# Side-chain replacements in a nanobody against myelin P2 protein

The target was myelin P2 protein: MSNKFLGTWKLISSEHFDDYMKALGVGLATRKLGNLAKPTVIISKKGDYITIRTESTFKNTEISFKLGQEFEETTADNRKTKSVVTLERGSLNQVQKWDGKETSIKRKLVDGKMVVECVMKGVTCTRIYEKV

The starting binder was this nanobody: EVQLVESGGGLVQPGGSLRLSCAASGFLSSLFVVGWFRQAPGQEREFVALILIKDGRSDYSDSARGRFTISRDNAKNTVYLQMNSLKPEDTGVYFCAAARRFDSGRDIKFAYWGQGTQVTVSS

A model of the two together, with the target as the first chain:
């Protein structure tokens, strides 16, 4: 059991996601759809590649990466970013950079739940997932 | 092509109620989302409410929450906006709009719009 992130996770709580999306420049109607979503996140590993797939009734996205290596990402809100994911003190720390801006997405395990912290321009969003 | 026709607007006193209807020319079930927007004179059009056609999930602007209810009737191909506790600041032209799918952009592209129905709240 070398990586406790692996598996299928369902969203069980969300705080300040609307504020985070607003800080990203997401339009009001799209933010309302985002707040209605209850996504499933599937994390898997094959060799050195980690894949994070997000599924919802509205949209599916997927990223595949090696830790520490930059990759190109098209986000759910259609930003084209240069992204890197590192593993630090047991947390998966993702940084997305585009157009001179950046946001961070940190994933950590707390009491068997995945706690995801998203930060943009001083706005912090916390979303909590439980393993299915 | 989908045509949207609003009805139910009118003149009401503050505290009154109106129910707006948005009739779709085709099957409502072919749409992903229907929303209501409003525009006061000299102002930008603003979001009021939306409903996901498949399962009825809905959300509202802060000004509408608690006073307005969006609903749909797939058999009648109609979306409704029940407006209660109306205030003078609710005055404007109310538009129904629809999209067939969620595009993964930063804003929903509402491709189909009605002509609007006037709501006037004054004593």
């Amino acid at each position: 059991m070398s990586n406790k992130f692996l598996g299928t996770w369902k969203l069980i709580s969300s705080e300040h996601f609307d504020d985070y999306m607003k800080a990203l420049g997401v339009g009001l109607a799209t933010r309302k759809l985002g707040n209605l979503a209850k996504p499933t996140v599937i994390i898997s590993k094959k060799g050195d590649y980690i894949t994070i797939r997000t599924e919802s009734t509205f949209k599916n996205t997927e990223i595949s990466f090696k830790l520490g290596q930059e990759f190109e990402e098209t986000t759910a809100d259609n930003r084209k970013t240069k992204s890197v994911v590192t593993l630090e003190r047991g947390s998966l720390n993702q940084v997305q950079k585009w157009d001179g801006k950046e946001t961070s997405i940190k994933r950590k395990l707390v009491d068997g739940k995945m706690v995801v912290e998203c930060v943009m321009k001083g706005v912090t969003c916390t979303r909590i997932y439980e393993k299915v | 092509e989908v045509q949207l026709v609003e009805s139910g607007g009118g003149l009401v006193q503050p505290g009154g109620s109106l129910r707006l209807s948005c009739a779709a020319s085709g099957f409502l079930s072919s749409l992903f989302v229907v929303g209501w927007f409003r525009q006061a004179p000299g102002q930008e059009r603003e979001f009021v409410a939306l409903i996901l056609i498949k399962d009825g999930r809905s959300d509202y602007s802060d000004s509408a929450r608690g006073r307005f209810t969006i609903s749909r009737d797939n058999a009648k191909n109609t979306v409704y906006l029940q407006m209660n506790s109306l205030k003078p600041e609710d005055t404007g032209v109310y538009f129904c709009a629809a999209a067939r799918r969620f595009d993964s952009g930063r804003d929903i592209k509402f491709a189909y719009w009605g002509q609007g129905t006037q709501v006037t709240v004054s004593s």

All structures were predicted, and every statement about binding rests on computed assessments of them rather than on measurement.

## Step 1: R57K

Replacing binder R57 with lysine (numbering is sequential along each chain, not an antibody scheme) seemed to hurt predicted binding. In the starting design, this CDR2 arginine lay against target L36 and made hydrogen bonds to the L36 backbone and to target T57. Lysine kept the packing but made neither bond. Since the charge was conserved, the loss probably reflected arginine's longer reach and its guanidinium group, which can donate to separate acceptors at once. The starting design remained the incumbent, the best design so far.

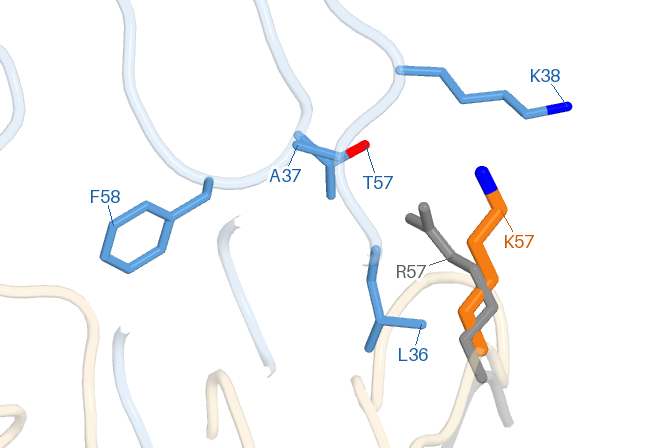
R57K near target L36, T57 and F58, with the old side chain in gray, the new one in orange and target residues in blue. The close-ups each come from a single predicted structure, whose polar contacts are dashed; the text counts only contacts that most of the models share.

## Step 2: R101K

Against the target, the R101K variant was predicted to perform on par with the incumbent. Neither arginine nor lysine made a steady target contact from this CDR3 position, so the exchange had little to alter at the interface. It was not retained.

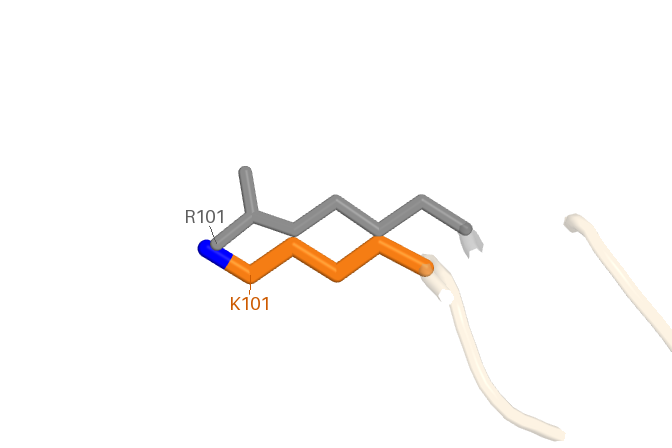
R101K, with no target residue close enough to be drawn.

## Step 3: S58N

Carrying S58N, the binder formed a modelled interaction that roughly matched the incumbent's. This CDR2 serine only grazed target L36, and asparagine did the same. The larger amide found no new partner on the target, and serine was kept.

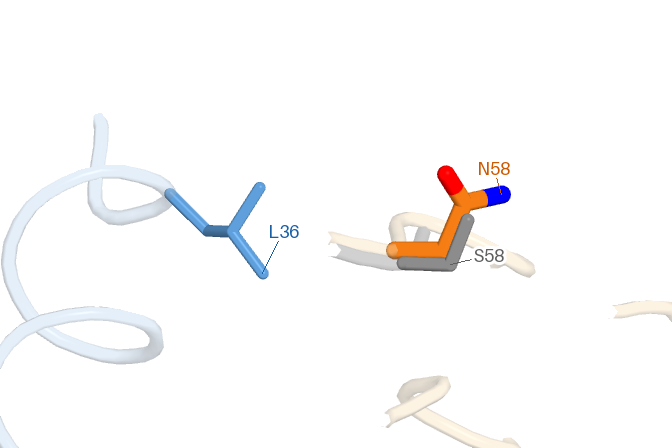
S58N beside target L36.

## Step 4: R57N

After R57N, the binder was expected to hold the target more loosely than the incumbent did. The variant could not be placed reliably on the target, so its contacts were unknown. Asparagine is much shorter than arginine and plausibly could not span the distance to target T57 and the L36 backbone. As with lysine, the ability to donate hydrogen bonds was apparently not enough, and R57 stayed.

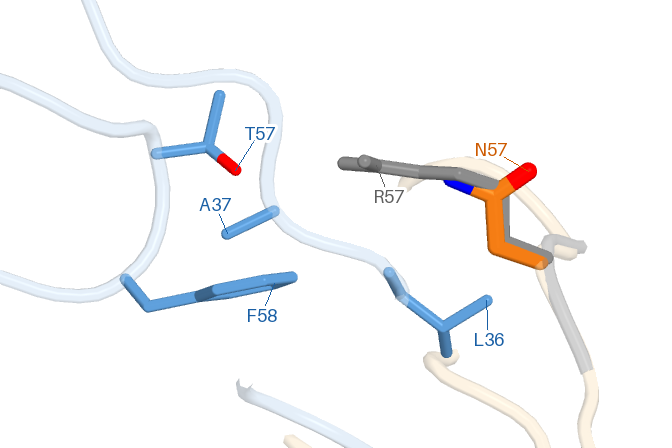
R57N, with the variant laid onto the earlier design's pose near target L36, A37, T57 and F58.

## Step 5: L50W

L50W appeared to hurt predicted binding severely. The CDR2 leucine had nestled against A29, K32 and L33 on a helical stretch of the target, whereas the tryptophan variant gave no trustworthy binding geometry. A likely explanation was that the rigid indole ring needed more room than this site offered. The replacement was discarded.

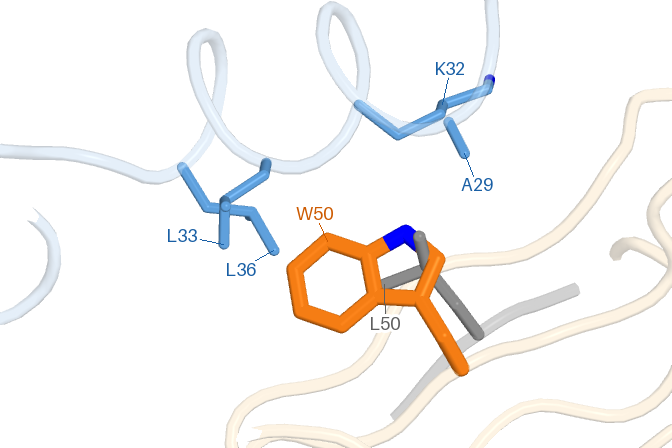
L50W with target A29, K32, L33 and L36.

## Step 6: R100L

In the predictions, the R100L variant performed about as well as the incumbent. This CDR3 position had no persistent contact with the target before or after the change, which may explain why even trading a charged side chain for a hydrophobic one made little difference. The incumbent was unchanged.

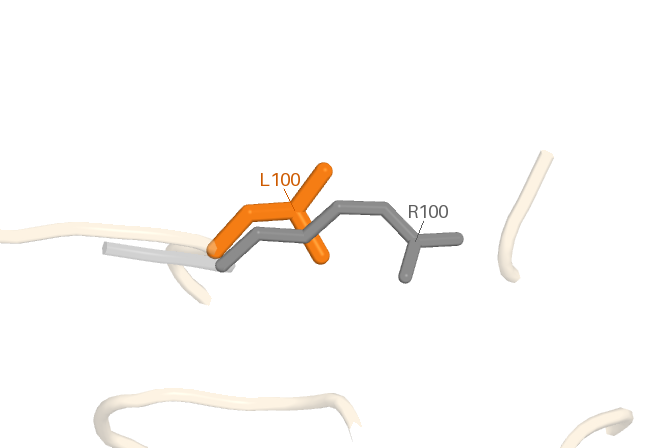
R100L, with no target residue near enough to show.

## Step 7: L52G

With L52G, the computed interaction was far weaker than that of the incumbent. Binder L52, in CDR2, had rested on a hydrophobic patch formed by target L33, L36 and F58. The variant could not be positioned with confidence. Glycine has no side chain to cover that patch and also makes a backbone more flexible, and either effect could have contributed. Leucine was retained.

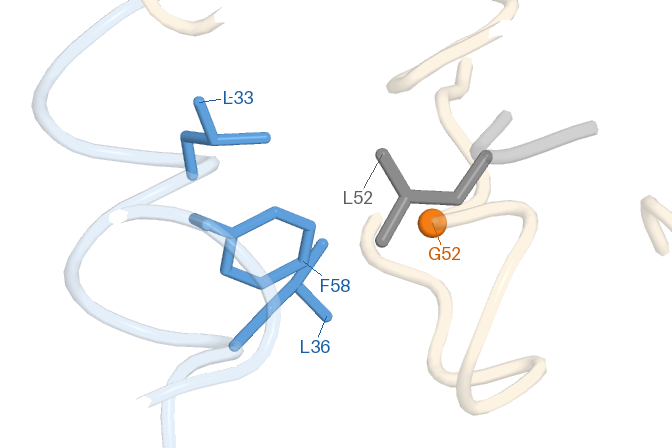
L52G facing target L33, L36 and F58.

## Step 8: S104G

The S104G variant showed improved predicted binding to the target. The CDR3 serine had packed against target K59 and formed a hydrogen bond with it, while glycine only brushed target K59, A76 and N78. Binder F102 also lost its packing against K59. In exchange, the neighbouring binder G105 gained a backbone-to-backbone hydrogen bond with target A76, and binder framework residue F47 gained contact with target A29.

Glycine can adopt backbone angles that are unfavorable for other residues, so it may have let CDR3 settle against the target loop containing A76. On that reading, the fit of the loop was worth more than the serine's own contacts. The S104G variant became the incumbent.

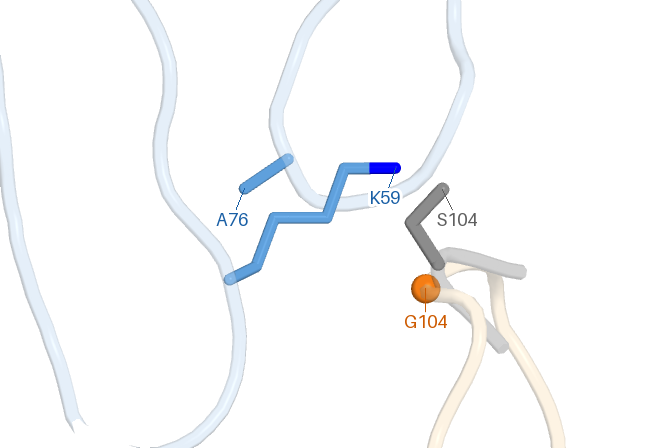
S104G near target K59 and A76.

## Step 9: L50W

When L50W was made again, now alongside G104, the binder was predicted to hold the target far more loosely than the incumbent did. Leucine still lay against target A29, K32 and L33, and tryptophan again yielded no dependable pose. The change in CDR3 had apparently made no room for a large ring in CDR2, and the replacement was dropped.

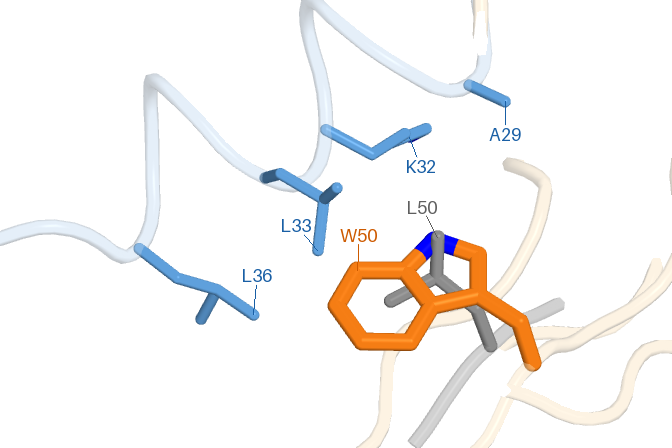
L50W beside target A29, K32, L33 and L36.

## Step 10: F32L

The F32L variant showed essentially unchanged binding in the model. In CDR1, phenylalanine had touched both L33 and F58 of the target, whereas leucine reached only F58. Elsewhere, binder R106 gained packing against target V26 but lost its salt bridge with target D77, and binder I108 lost its packing against target T30. The contacts did not make clear why these losses cost so little, but an aromatic ring seemed dispensable at binder position 32. With no gain from the replacement, F32 was kept.

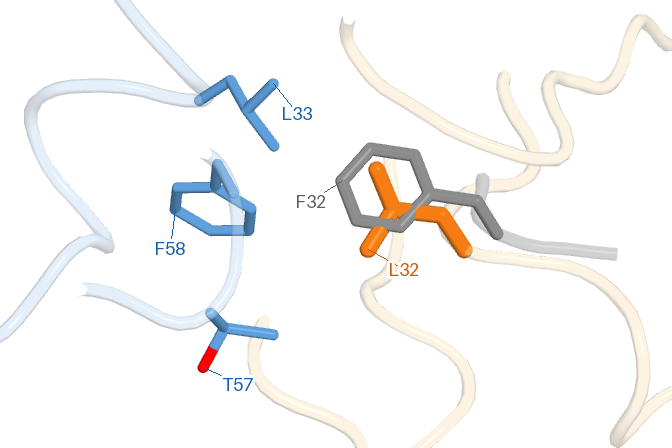
F32L with target L33, T57 and F58.

## Step 11: R106K

R106K seemed to help predicted binding. This CDR3 arginine had hydrogen-bonded to the backbone of target L24, packed against target G25 and formed a salt bridge with target D77, while lying close to the like charge of target R79. Its own backbone bonded to target G27 and T30. Lysine preserved all of these features and added packing against target V26.

The slimmer lysine may have fitted this site more easily, although one added contact was only a tentative explanation. The same exchange had been unfavorable at binder position 57, where it cost hydrogen bonds, so its effect depended on the surroundings. R106K joined S104G in the new incumbent.

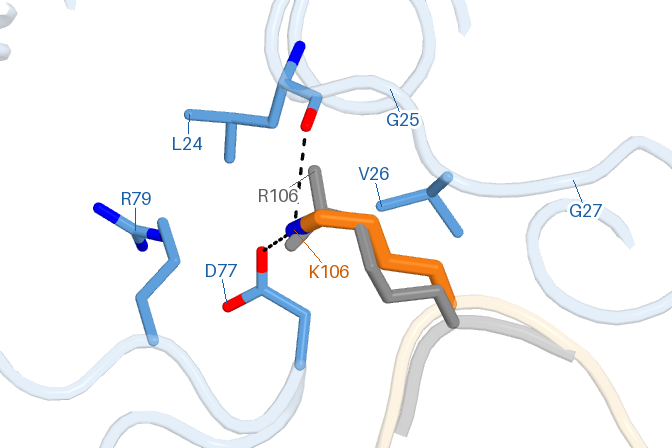
R106K among target L24, G25, V26, G27, D77 and R79.

## Step 12: K106S

Against the target, the K106S variant was computed to perform far worse than the incumbent. Of the lysine's contacts, serine kept only the backbone-to-backbone hydrogen bond with target G27. The bonds to target L24 and T30, the packing against G25 and V26 and the salt bridge with D77 all disappeared. Binder D107 gained packing against target G27, but binder F47 lost contact with target A29, and the backbones of binder D103 and G105 lost their bonds to target K59 and A76, respectively.

A long, positively charged side chain therefore appeared to anchor the surrounding loop, a benefit that outweighed any repulsion from target R79. K106 was retained.

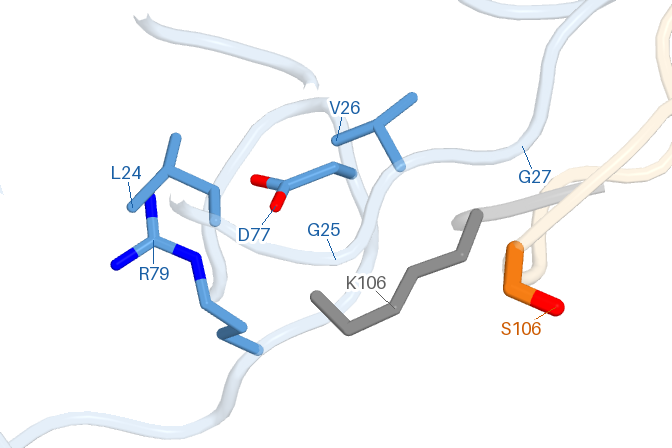
K106S among target L24, G25, V26, G27, D77 and R79.

## Step 13: F102Y

Carrying F102Y, the binder formed a weaker predicted interaction than the incumbent did. Tyrosine preserved this CDR3 ring's packing against target T30 and L33 and added a hydrogen bond to the backbone of target A76. However, binder G105 lost its own bond to A76, and binder D103 lost its backbone bond to target K59. The new hydroxyl may have competed with G105 and displaced the loop, making the added bond a poor trade. Phenylalanine stayed.

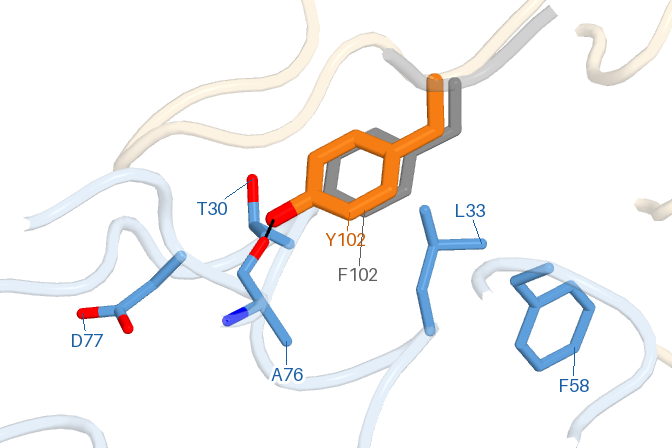
F102Y near target T30, L33, F58, A76 and D77.

## Step 14: G105I

After G105I, the modelled binder held the target much more loosely than the incumbent did. The glycine's backbone hydrogen bond with target A76 was gone, and isoleucine made only glancing contact with target T30 and N78. Nearby in CDR3, D103 lost its backbone bond to target K59, and K106 no longer packed against target G25 and V26. A bulky, β-branched residue probably could not reproduce the close approach or the backbone shape that glycine allowed. The replacement was rejected.

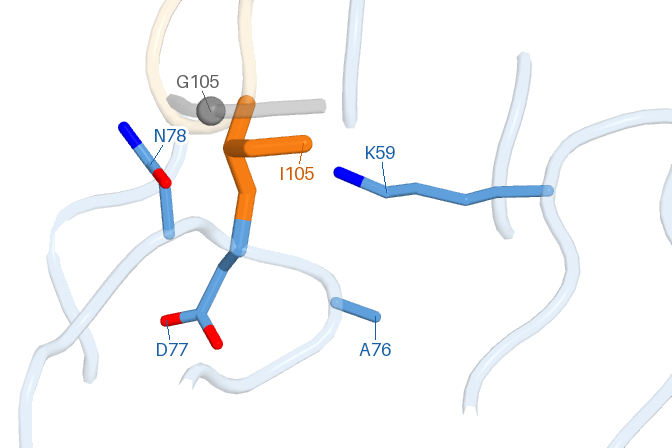
G105I beside target K59, A76, D77 and N78.

## Step 15: D107N

The D107N variant showed about the same predicted binding as the incumbent. Aspartate and asparagine alike only skimmed target G27 and T30, suggesting that the negative charge at this CDR3 position contributed little. The replacement was not carried forward.

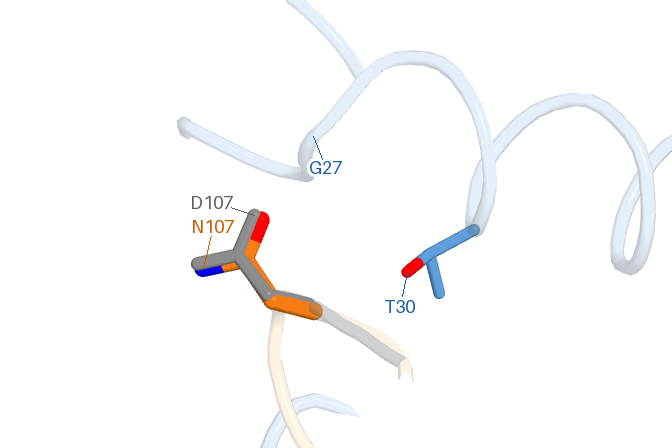
D107N near target G27 and T30.

## Step 16: R101K

R101K, now made in the presence of G104 and K106, again seemed not to matter for predicted binding. Neither side chain engaged the target steadily, so the intervening changes in CDR3 had apparently not drawn this position into the interface. Arginine remained.

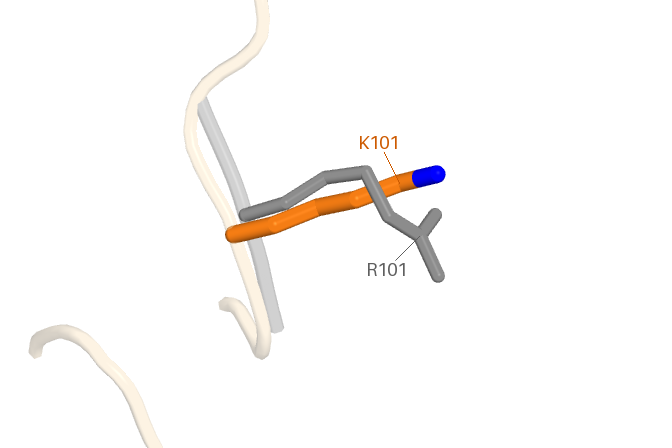
R101K, with no target residue within drawing distance.

## Step 17: I108N

The I108N variant was predicted to perform far worse against the target than the incumbent. This CDR3 isoleucine had packed against target A29, T30 and L33, and its backbone had bonded to T30. Asparagine made no lasting target contact. Although binder V33 gained packing against target L33, binder L50 lost contact with target A29, and binder G105 and K106 lost their hydrogen bonds to the backbones of target A76 and L24, respectively.

A polar amide is poorly suited to a largely nonpolar helix face, and the loss of that foothold probably unsettled the neighbouring contacts. Isoleucine was kept.

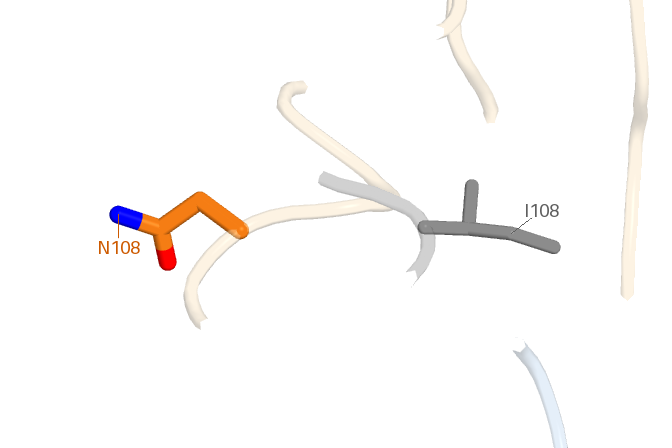
I108N, with the old binder laid onto the new pose and no target residue close enough to be drawn.

## Step 18: I108L

With I108L, the computed interaction was weaker than the incumbent's. Leucine kept the packing against target A29 and L33 and the backbone bond to T30, but no longer packed against T30. Binder F47 also lost contact with target A29, and binder D103 lost its backbone bond to target K59. The penalty was smaller than with asparagine, suggesting that hydrophobicity met part of this site's needs and that isoleucine's branching close to the backbone completed the fit. I108L was not adopted.

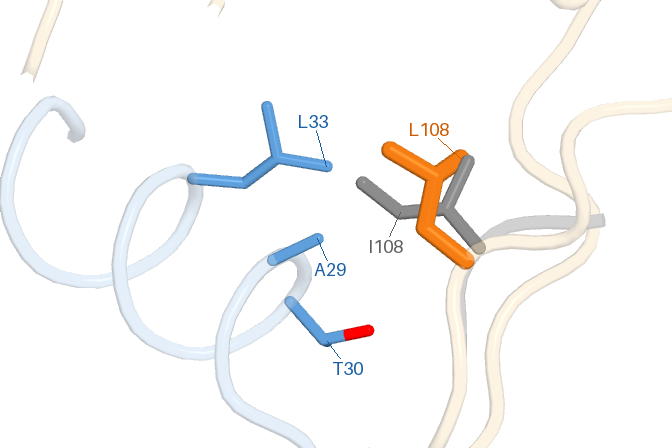
I108L against target A29, T30 and L33.

## The design carrying S104G and R106K

The best design overall differed from the start only by S104G and R106K, both in CDR3. It was predicted to bind far better than the starting nanobody, although confidence in its modelled interface was moderate.

Its sequence was: EVQLVESGGGLVQPGGSLRLSCAASGFLSSLFVVGWFRQAPGQEREFVALILIKDGRSDYSDSARGRFTISRDNAKNTVYLQMNSLKPEDTGVYFCAAARRFDGGKDIKFAYWGQGTQVTVSS

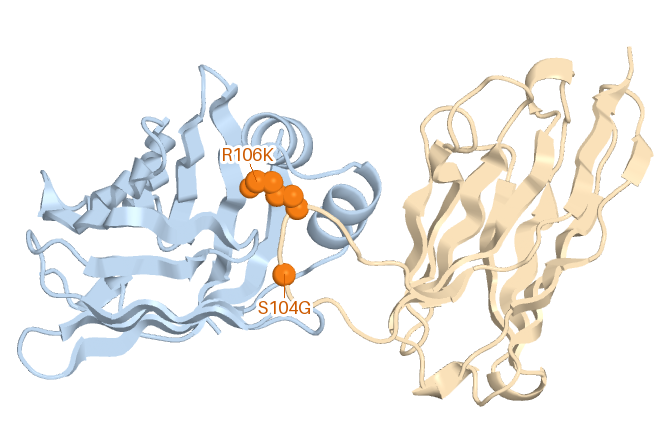
The whole final complex, with the target in pale blue, the binder in pale orange and the S104G and R106K positions as orange spheres.

## What the predictions favored against myelin P2

The predictions favored hydrophobic side chains of well-matched size over target A29, T30, L33 and L36 and the nearby loop residue F58. On the binder, this meant leucine at 50 and 52, phenylalanine at 102 and isoleucine at 108, while position 32 accepted either phenylalanine or leucine. Binder F47, D59 and Y60 also contacted the target around K32, but were never varied.

Around this patch, the preferred polar residues were arginine at binder position 57, reaching target T57 and the L36 backbone, and a long cationic residue at binder position 106, reaching target D77 and the L24 backbone. Lysine was better than arginine at the latter site. Glycine was favored at binder positions 104 and 105, probably because it let the CDR3 backbone pair with target A76. The replacements tried at binder positions 58, 100, 101 and 107, which had little or no target contact, made no appreciable difference.

The changes most to be avoided, by predicted cost, were added bulk at binder positions 50 and 105, removal of the side chain at 52, a short neutral residue at 106 and a polar one at 108. Lysine or asparagine at 57, tyrosine at 102 and leucine at 108 carried smaller but clear penalties, so even close chemical relatives were not reliably interchangeable at this modelled interface.